How does a binder grip a helical surface where oily side chains lie among acids and bases? It has to cover the nonpolar parts while giving the charged groups either a partner or access to water. That is the problem posed here by the lysozyme inhibitor LprI-like N-terminal domain-containing protein from Enterobacterales.

Target sequence: MRRILAVILLYSSFSHSADICHNITTSDQVASCSESKKDLADEYLNKQYSALLSKVNSAYMNDEFLKQEFVKNIKVAQRDWIKFRDSNCQLYSFQIDNKSPAYQTTFNECVAKMSEARGKELAELSGNI

Starting nanobody: QVQLQESGGGLVQAGGSLRLSCAASGSIGYIVSMGWYRQAPGKQRELVAAITDDGRTYYANSVKGRFTISRDNAANTVYLQMNSLKPEDTAVYYCNVKIDTAWTDETDYWGQGTQVTVSS

A model of the two together, with the target as the first chain:
């Protein structure tokens, strides 16, 4: 019991991203929380992108041409998706004063939602290889 | 958000050996290649050795047969075993890691450098 509680408390100290999003009372705190959510979603997306490239490298180790073509197609699709994500989230934020914390909050939450969804798409693709 | 931690440099007599290491940590993405560059005073930075994600290696002619590059993919760490060191190997050695991410083209990250000094 006491050793388990001490381990949990120590582990909680290393994973306290939720503290930024707890007990929010100001627009600036909402915006800071939204940035943390965006960063976590972008980290997840990057992990899934890396896992997909690793899977292609191993699965196509004996066909350098197909390996390079698959990687090329993945990179092109991802670059086009990033352009779409950013334009789409600018669209969702269009009517908000771009100097306000609410603009940043809306943009970041849009990015977080899209990046998490994209990460799941890449994970599904990786699972089918 | 990538951090590179270099170690293993120092002073060694000619004919001696050193082992450099460089560990990458943080939000790394996909490591395309890892390698070592060096720069002696008054000279341009030059490639010493590199290793790709599929294990292919490249060496400068001046170090072939004496230096060996290897990587530990689980630890995101690259090593340079330097044997039969010569005074001409004296330089600052820089770790280089090339990373591909979900939103940018391949980007090079550099260590702060570690001094290697080979006395005659």
């Amino acid at each position: 019991m006491r050793r388990i509680l001490a381990v949990i408390l120590l582990y909680s100290s290393f994973s306290h991203s939720a503290d930024i999003c707890h007990n929010i009372t100001t627009s600036d705190q909402v915006a800071s929380c939204s940035e943390s959510k965006k960063d976590l979603a972008d980290e997840y997306l990057n992990k899934q992108y890396s896992a997909l490239l690793s899977k292609v490298n191993s699965a196509y180790m004996n066909d350098e041409f197909l390996k390079q073509e698959f990687v090329k197609n993945i990179k092109v699709a991802q670059r086009d998706w990033i352009k779409f994500r950013d334009s789409n989230c600018q669209l969702y934020s269009f009517q908000i004063d771009n100097k306000s914390p609410a603009y940043q909050t809306t943009f970041n939450e849009c990015v977080a939602k899209m990046s998490e969804a994209r990460g799941k798409e890449l994970a599904e693709l990786s699972g089918n290889i | 958000q990538v951090q590179l931690q270099e170690s293993g440099g120092g002073l060694v007599q000619a004919g001696g050996s050193l082992r450099l290491s460089c560990a990458a940590s943080g939000s790394i993405g996909y490591i395309v290649s890892m390698g070592w560059y060096r720069q002696a005073p008054g000279k341009q930075r030059e490639l010493v050795a590199a290793i790709t994600d599929d294990g292919r290696t490249y060496y400068a002619n001046s170090v072939k047969g004496r230096f060996t590059i290897s990587r530990d993919n689980a630890a995101n760490t690259v090593y340079l075993q330097m044997n039969s060191l010569k005074p001409e190997d004296t330089a600052v050695y820089y770790c280089n890691v090339k990373i591909d991410t979900a939103w940018t083209d391949e980007t090079d990250y550099w260590g702060q450098g570690t001094q290697v000094t080979v006395s005659s």

All three of the nanobody's binding loops, CDR1, CDR2 and CDR3, face the site. Numbering runs sequentially along each chain and follows no antibody scheme. Every structure and change in binding described here is predicted, and none is measured. Each trial mutates the working design, the best one so far.

## Trial 1: W103D

Q: In CDR3, Trp103 rests against the target's Asp42, Asn46 and Ile82. What happens with a small acid there?

A: Predicted affinity is lower, and the starting design stays. No reliable pose emerges, but lost ring packing and repulsion from Asp42 are plausible causes.

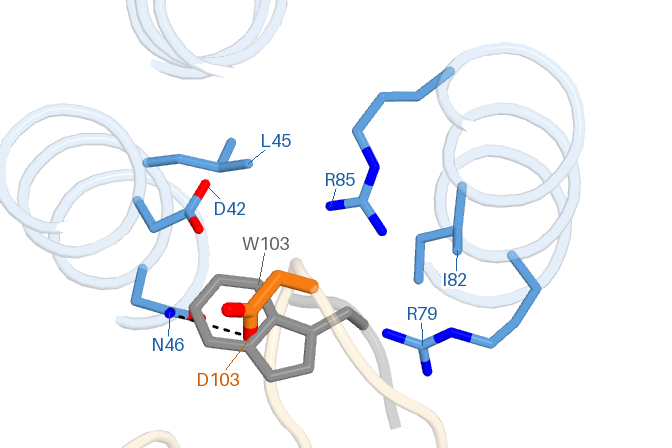
W103D near target Asp42, Asn46 and Ile82, with the old side chain gray, the new one orange and target residues blue. The close-ups each come from a single predicted structure, whose polar contacts are dashed; the text counts only contacts that most of the models share.

## Trial 2: W103F

Q: What if phenylalanine takes Trp103's place against target Asp42, Asn46 and Ile82?

A: Computed binding goes up, and W103F joins the working design. The new ring keeps those partners and adds target Leu45, suggesting a closer fit. Elsewhere, binder Arg56 gains a salt bridge to target Glu64.

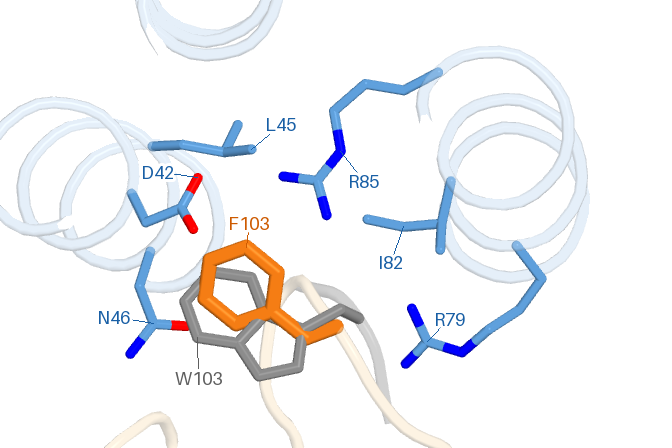
W103F beside target Asp42, Leu45, Asn46 and Ile82.

## Trial 3: Y30E

Q: Tyr30 in CDR1 lies across target Ser50, Leu53 and Ser54. How does glutamate fare?

A: It comes out far behind in the prediction. Glu30 trades that packing for a salt bridge to target Lys75, while CDR2 loses its bridges to target Glu64 and Lys67. The new charge pair apparently cannot repay those losses.

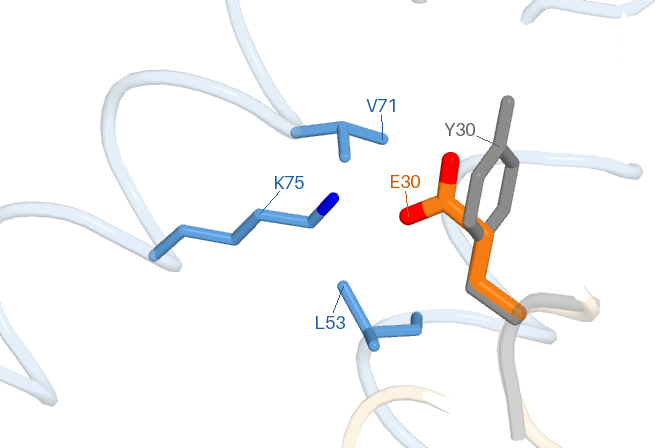
Y30E with target Leu53, Val71 and Lys75, the old binder overlaid on the new pose.

## Trial 4: F103K

Q: Binder Phe103 touches target Asp42, Leu45, Asn46 and Ile82. What does a positive charge do here?

A: Predicted binding is reduced. Lysine forms a salt bridge with Asp42 and still meets Ile82, but lets go of Leu45 and Asn46. The ring's broad contact seems worth more.

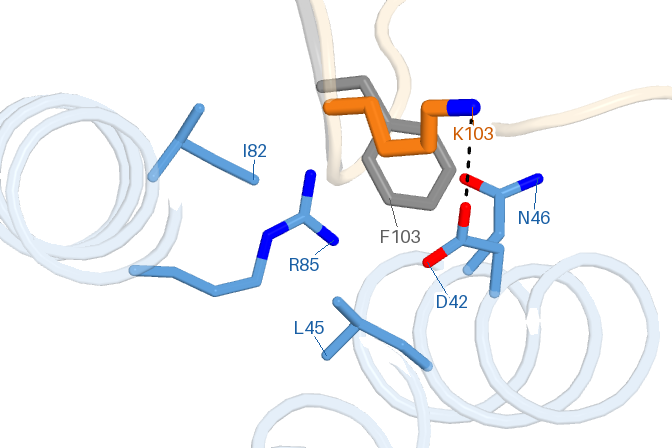
F103K among target Asp42, Leu45 and Ile82.

## Trial 5: Y30M

Q: Can flexible, nonpolar methionine stand in for Tyr30 on target Ser50, Leu53 and Ser54?

A: Computed binding goes down sharply. Met30 keeps only Leu53, and the bridge from binder Arg56 to target Glu64 disappears. Being oily is probably not enough here.

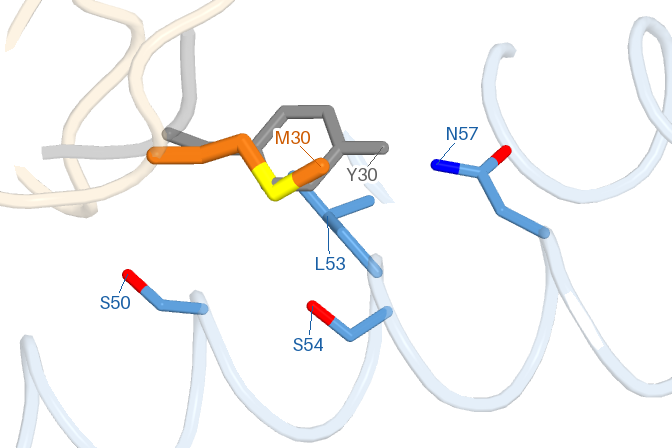
Y30M alongside target Ser50, Leu53 and Ser54.

## Trial 6: D53L

Q: Asp53 in CDR2 only grazes target Asn57. What follows if it becomes leucine?

A: The mutation is disfavored by the calculation. Leucine makes the same faint contact, so the contacts do not explain the loss.

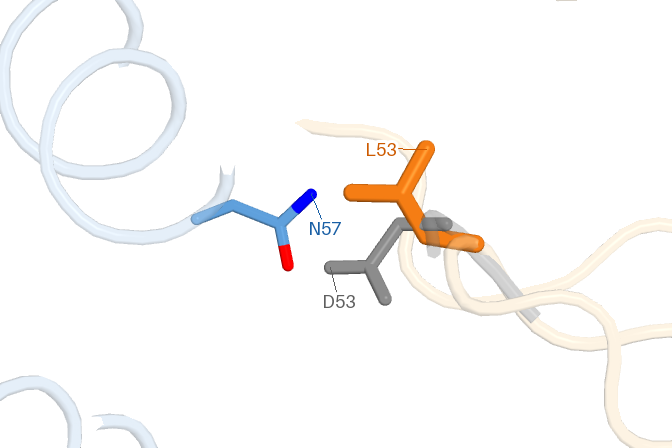
D53L next to target Asn57.

## Trial 7: A102S

Q: Ala102 in CDR3 nestles against target Leu45, Asn46 and Tyr49, while its backbone hydrogen-bonds to Asn46, Gln78 and Arg79. What does adding a hydroxyl do?

A: Predicted affinity is much lower. Serine's placement is uncertain, though burying a polar group in this snug spot may be costly.

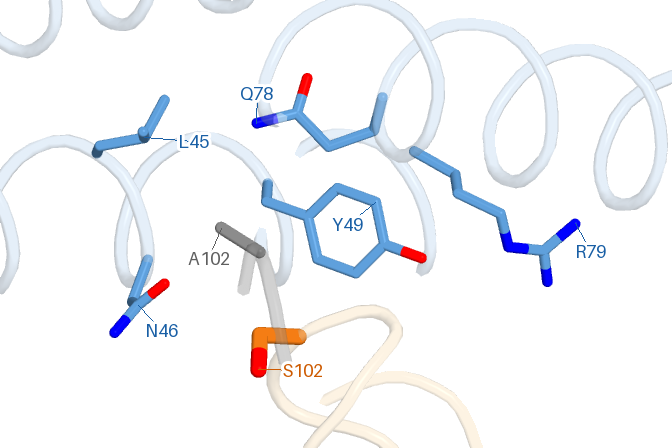
A102S amid target Leu45, Asn46, Tyr49, Gln78 and Arg79.

## Trial 8: A102Y

Q: And with tyrosine where Ala102 meets target Leu45, Asn46 and Tyr49?

A: The calculation strongly disfavors it. There is no dependable pose to inspect, but the ring is probably too large for the space.

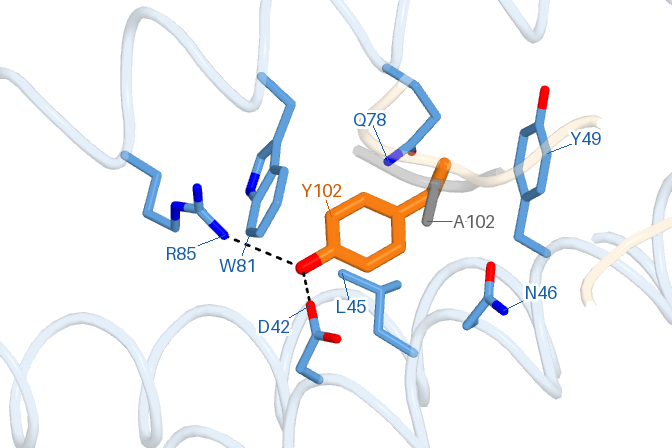
A102Y with target Leu45, Tyr49, Gln78 and Trp81.

## Trial 9: T104N

Q: Binder Thr104 hydrogen-bonds to target Arg79 through its backbone. Does asparagine make a difference?

A: Predicted binding is essentially unchanged, and threonine stays. Asn104 has no consistent target contact, which suggests that this position contributes little.

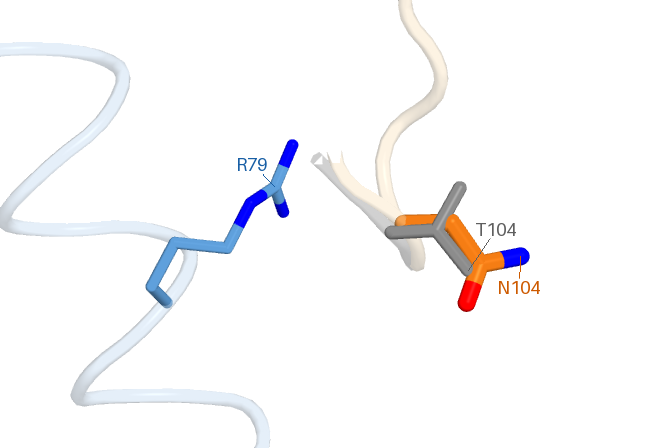
T104N near target Arg79.

## Trial 10: D54N

Q: Asp54 in CDR2 pairs with target Lys67 but also sits near the target's negatively charged Glu64. How does a neutral amide compare?

A: Predicted affinity is higher, so D54N joins W103F in the working design. Asn54 hydrogen-bonds to Glu64, while binder Asp53 takes over the Lys67 bridge and gains packing and a backbone hydrogen bond with target Asn57. Removing the repulsion likely lets the loop settle.

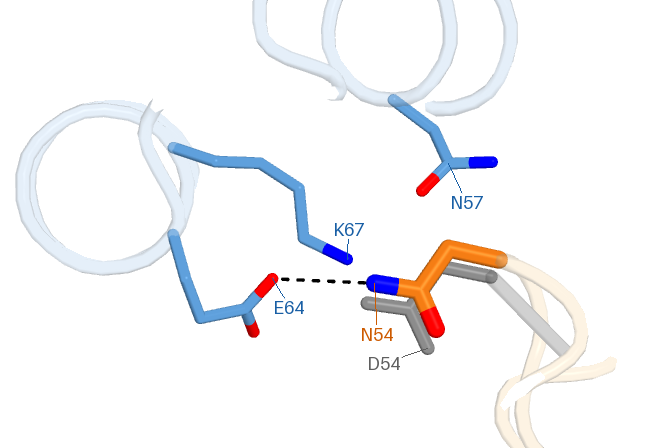
D54N with target Asn57, Glu64 and Lys67.

## Trial 11: A102P

Q: Binder Ala102 touches target Leu45, Asn46 and Tyr49, with backbone bonds to Asn46, Gln78 and Arg79. What does rigid proline do?

A: It comes out about level in the prediction, and alanine stays. Proline adds packing against Gln78 but, having no backbone NH, loses the bond to Asn46. Binder Asp100 and Asp105 also lose their bridges to Arg79, and binder Phe103 leaves Asn46. Extra packing and rigidity may offset these losses.

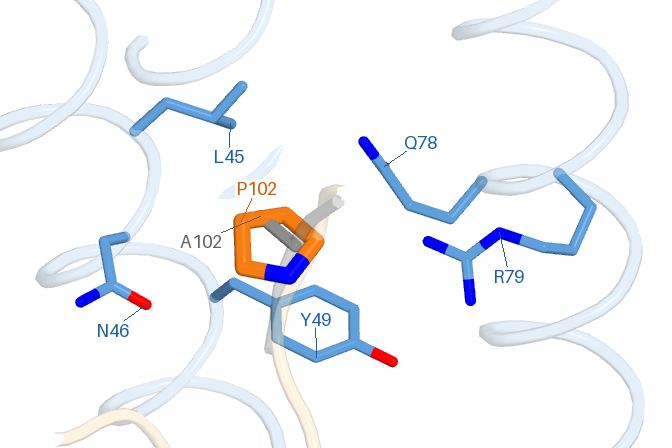
A102P among target Leu45, Asn46, Tyr49, Gln78 and Arg79.

## Trial 12: E106D

Q: Glu106 in CDR3 leans on target Lys75 and forms a salt bridge with it. What if the acid is shortened?

A: Computed binding holds roughly steady, and glutamate is retained. Aspartate loses the packing but keeps the bridge, so the charge may matter more than the length.

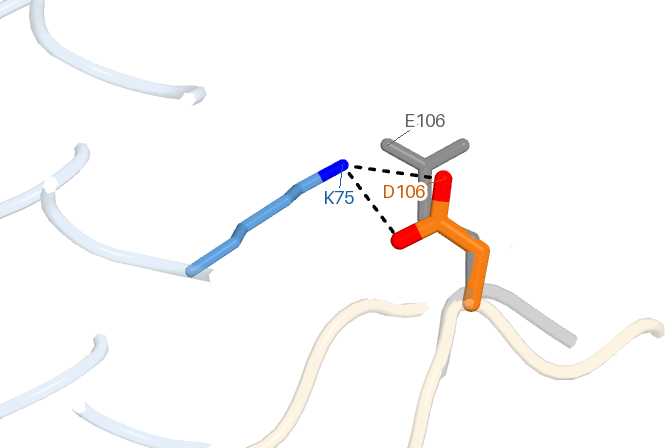
E106D beside target Lys75.

## Trial 13: A102S

Q: With D54N now present, how does serine fare in Ala102's place against target Leu45, Asn46 and Tyr49?

A: Predicted binding is again greatly reduced, with no trustworthy pose. The change in CDR2 does not appear to make this spot more tolerant of a hydroxyl.

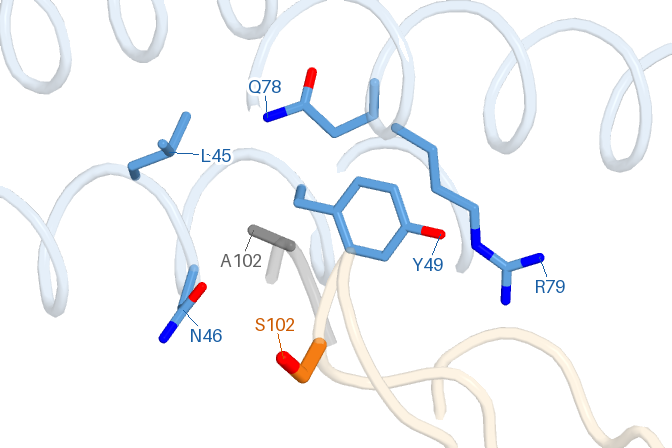
A102S with target Leu45, Asn46 and Tyr49.

## Trial 14: Y30Q

Q: How does polar, uncharged glutamine compare with Tyr30 on target Ser50, Leu53 and Ser54?

A: Predicted affinity is far lower. Gln30 merely brushes target Leu53, Asn57 and Val71, and binder Asp53 loses its hold on target Asn57 and Lys67. Tyrosine's packing may help position CDR2 as well.

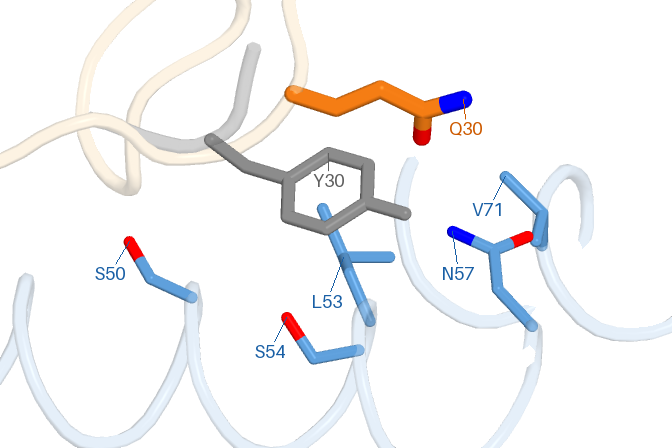
Y30Q near target Leu53, Asn57 and Val71.

## Trial 15: F103H

Q: Binder Phe103 covers target Asp42, Leu45, Asn46 and Ile82. What about a smaller, more polar ring?

A: Histidine comes out behind in the prediction. It touches Asp42 and Leu45 and hydrogen-bonds to the Asp42 backbone, but gives up Asn46 and Ile82. Binder Asp100, Thr101 and Ala102 also lose their links to target Arg79, hinting that phenylalanine helps seat the loop.

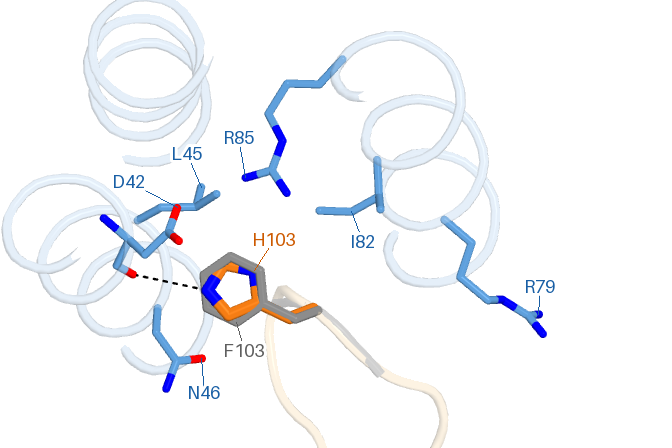
F103H with target Asp42, Leu45, Arg79 and Ile82.

## Trial 16: Y30F

Q: What if binder Tyr30, lying on target Ser50, Leu53 and Ser54, sheds its hydroxyl?

A: Computed binding goes down steeply. Phe30 makes a backbone hydrogen bond to Ser50, but its ring meets only Leu53, and binder Asp53 again parts from target Asn57 and Lys67. The hydroxyl may help position the ring, although the contacts show no hydrogen bond for it.

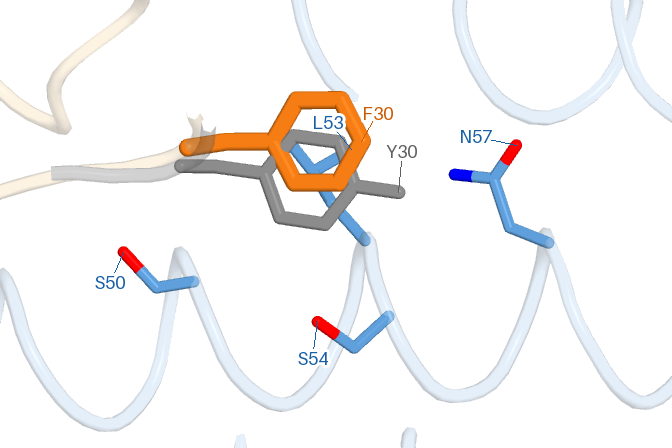
Y30F against target Ser50, Leu53 and Ser54.

## What this target wants

The best design overall carries W103F/D54N. Its predicted affinity is much higher than the starting nanobody's, with moderate confidence in the modelled interface.

Final sequence: QVQLQESGGGLVQAGGSLRLSCAASGSIGYIVSMGWYRQAPGKQRELVAAITDNGRTYYANSVKGRFTISRDNAANTVYLQMNSLKPEDTAVYYCNVKIDTAFTDETDYWGQGTQVTVSS

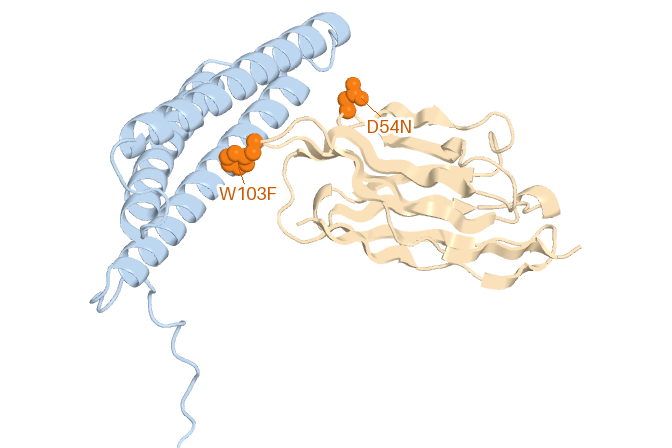
The whole final complex, with the target pale blue, the binder pale orange and the W103F/D54N side chains as orange spheres.

The predictions favor an interface built on binder positions 30, 102 and 103. Position 30 wants tyrosine across target Ser50, Leu53 and Ser54, and every replacement tried, even phenylalanine, falls far behind. Position 102 wants something compact and nonpolar, alanine or proline, with serine and tyrosine to be avoided. At 103, phenylalanine spanning target Leu45 and Ile82 is preferred to tryptophan, histidine and the charged residues tried.

Around that core, the calculation favors matched charges. The binder's CDR3 acids at 100, 105 and 106 face target Lys75 and Arg79, and either acid serves at 106. In CDR2, it prefers aspartate over leucine at 53 and a neutral amide at 54, keeping negative charge away from target Glu64. Avoid trading ring packing for a new salt bridge, an exchange that lowers predicted affinity at both 30 and 103.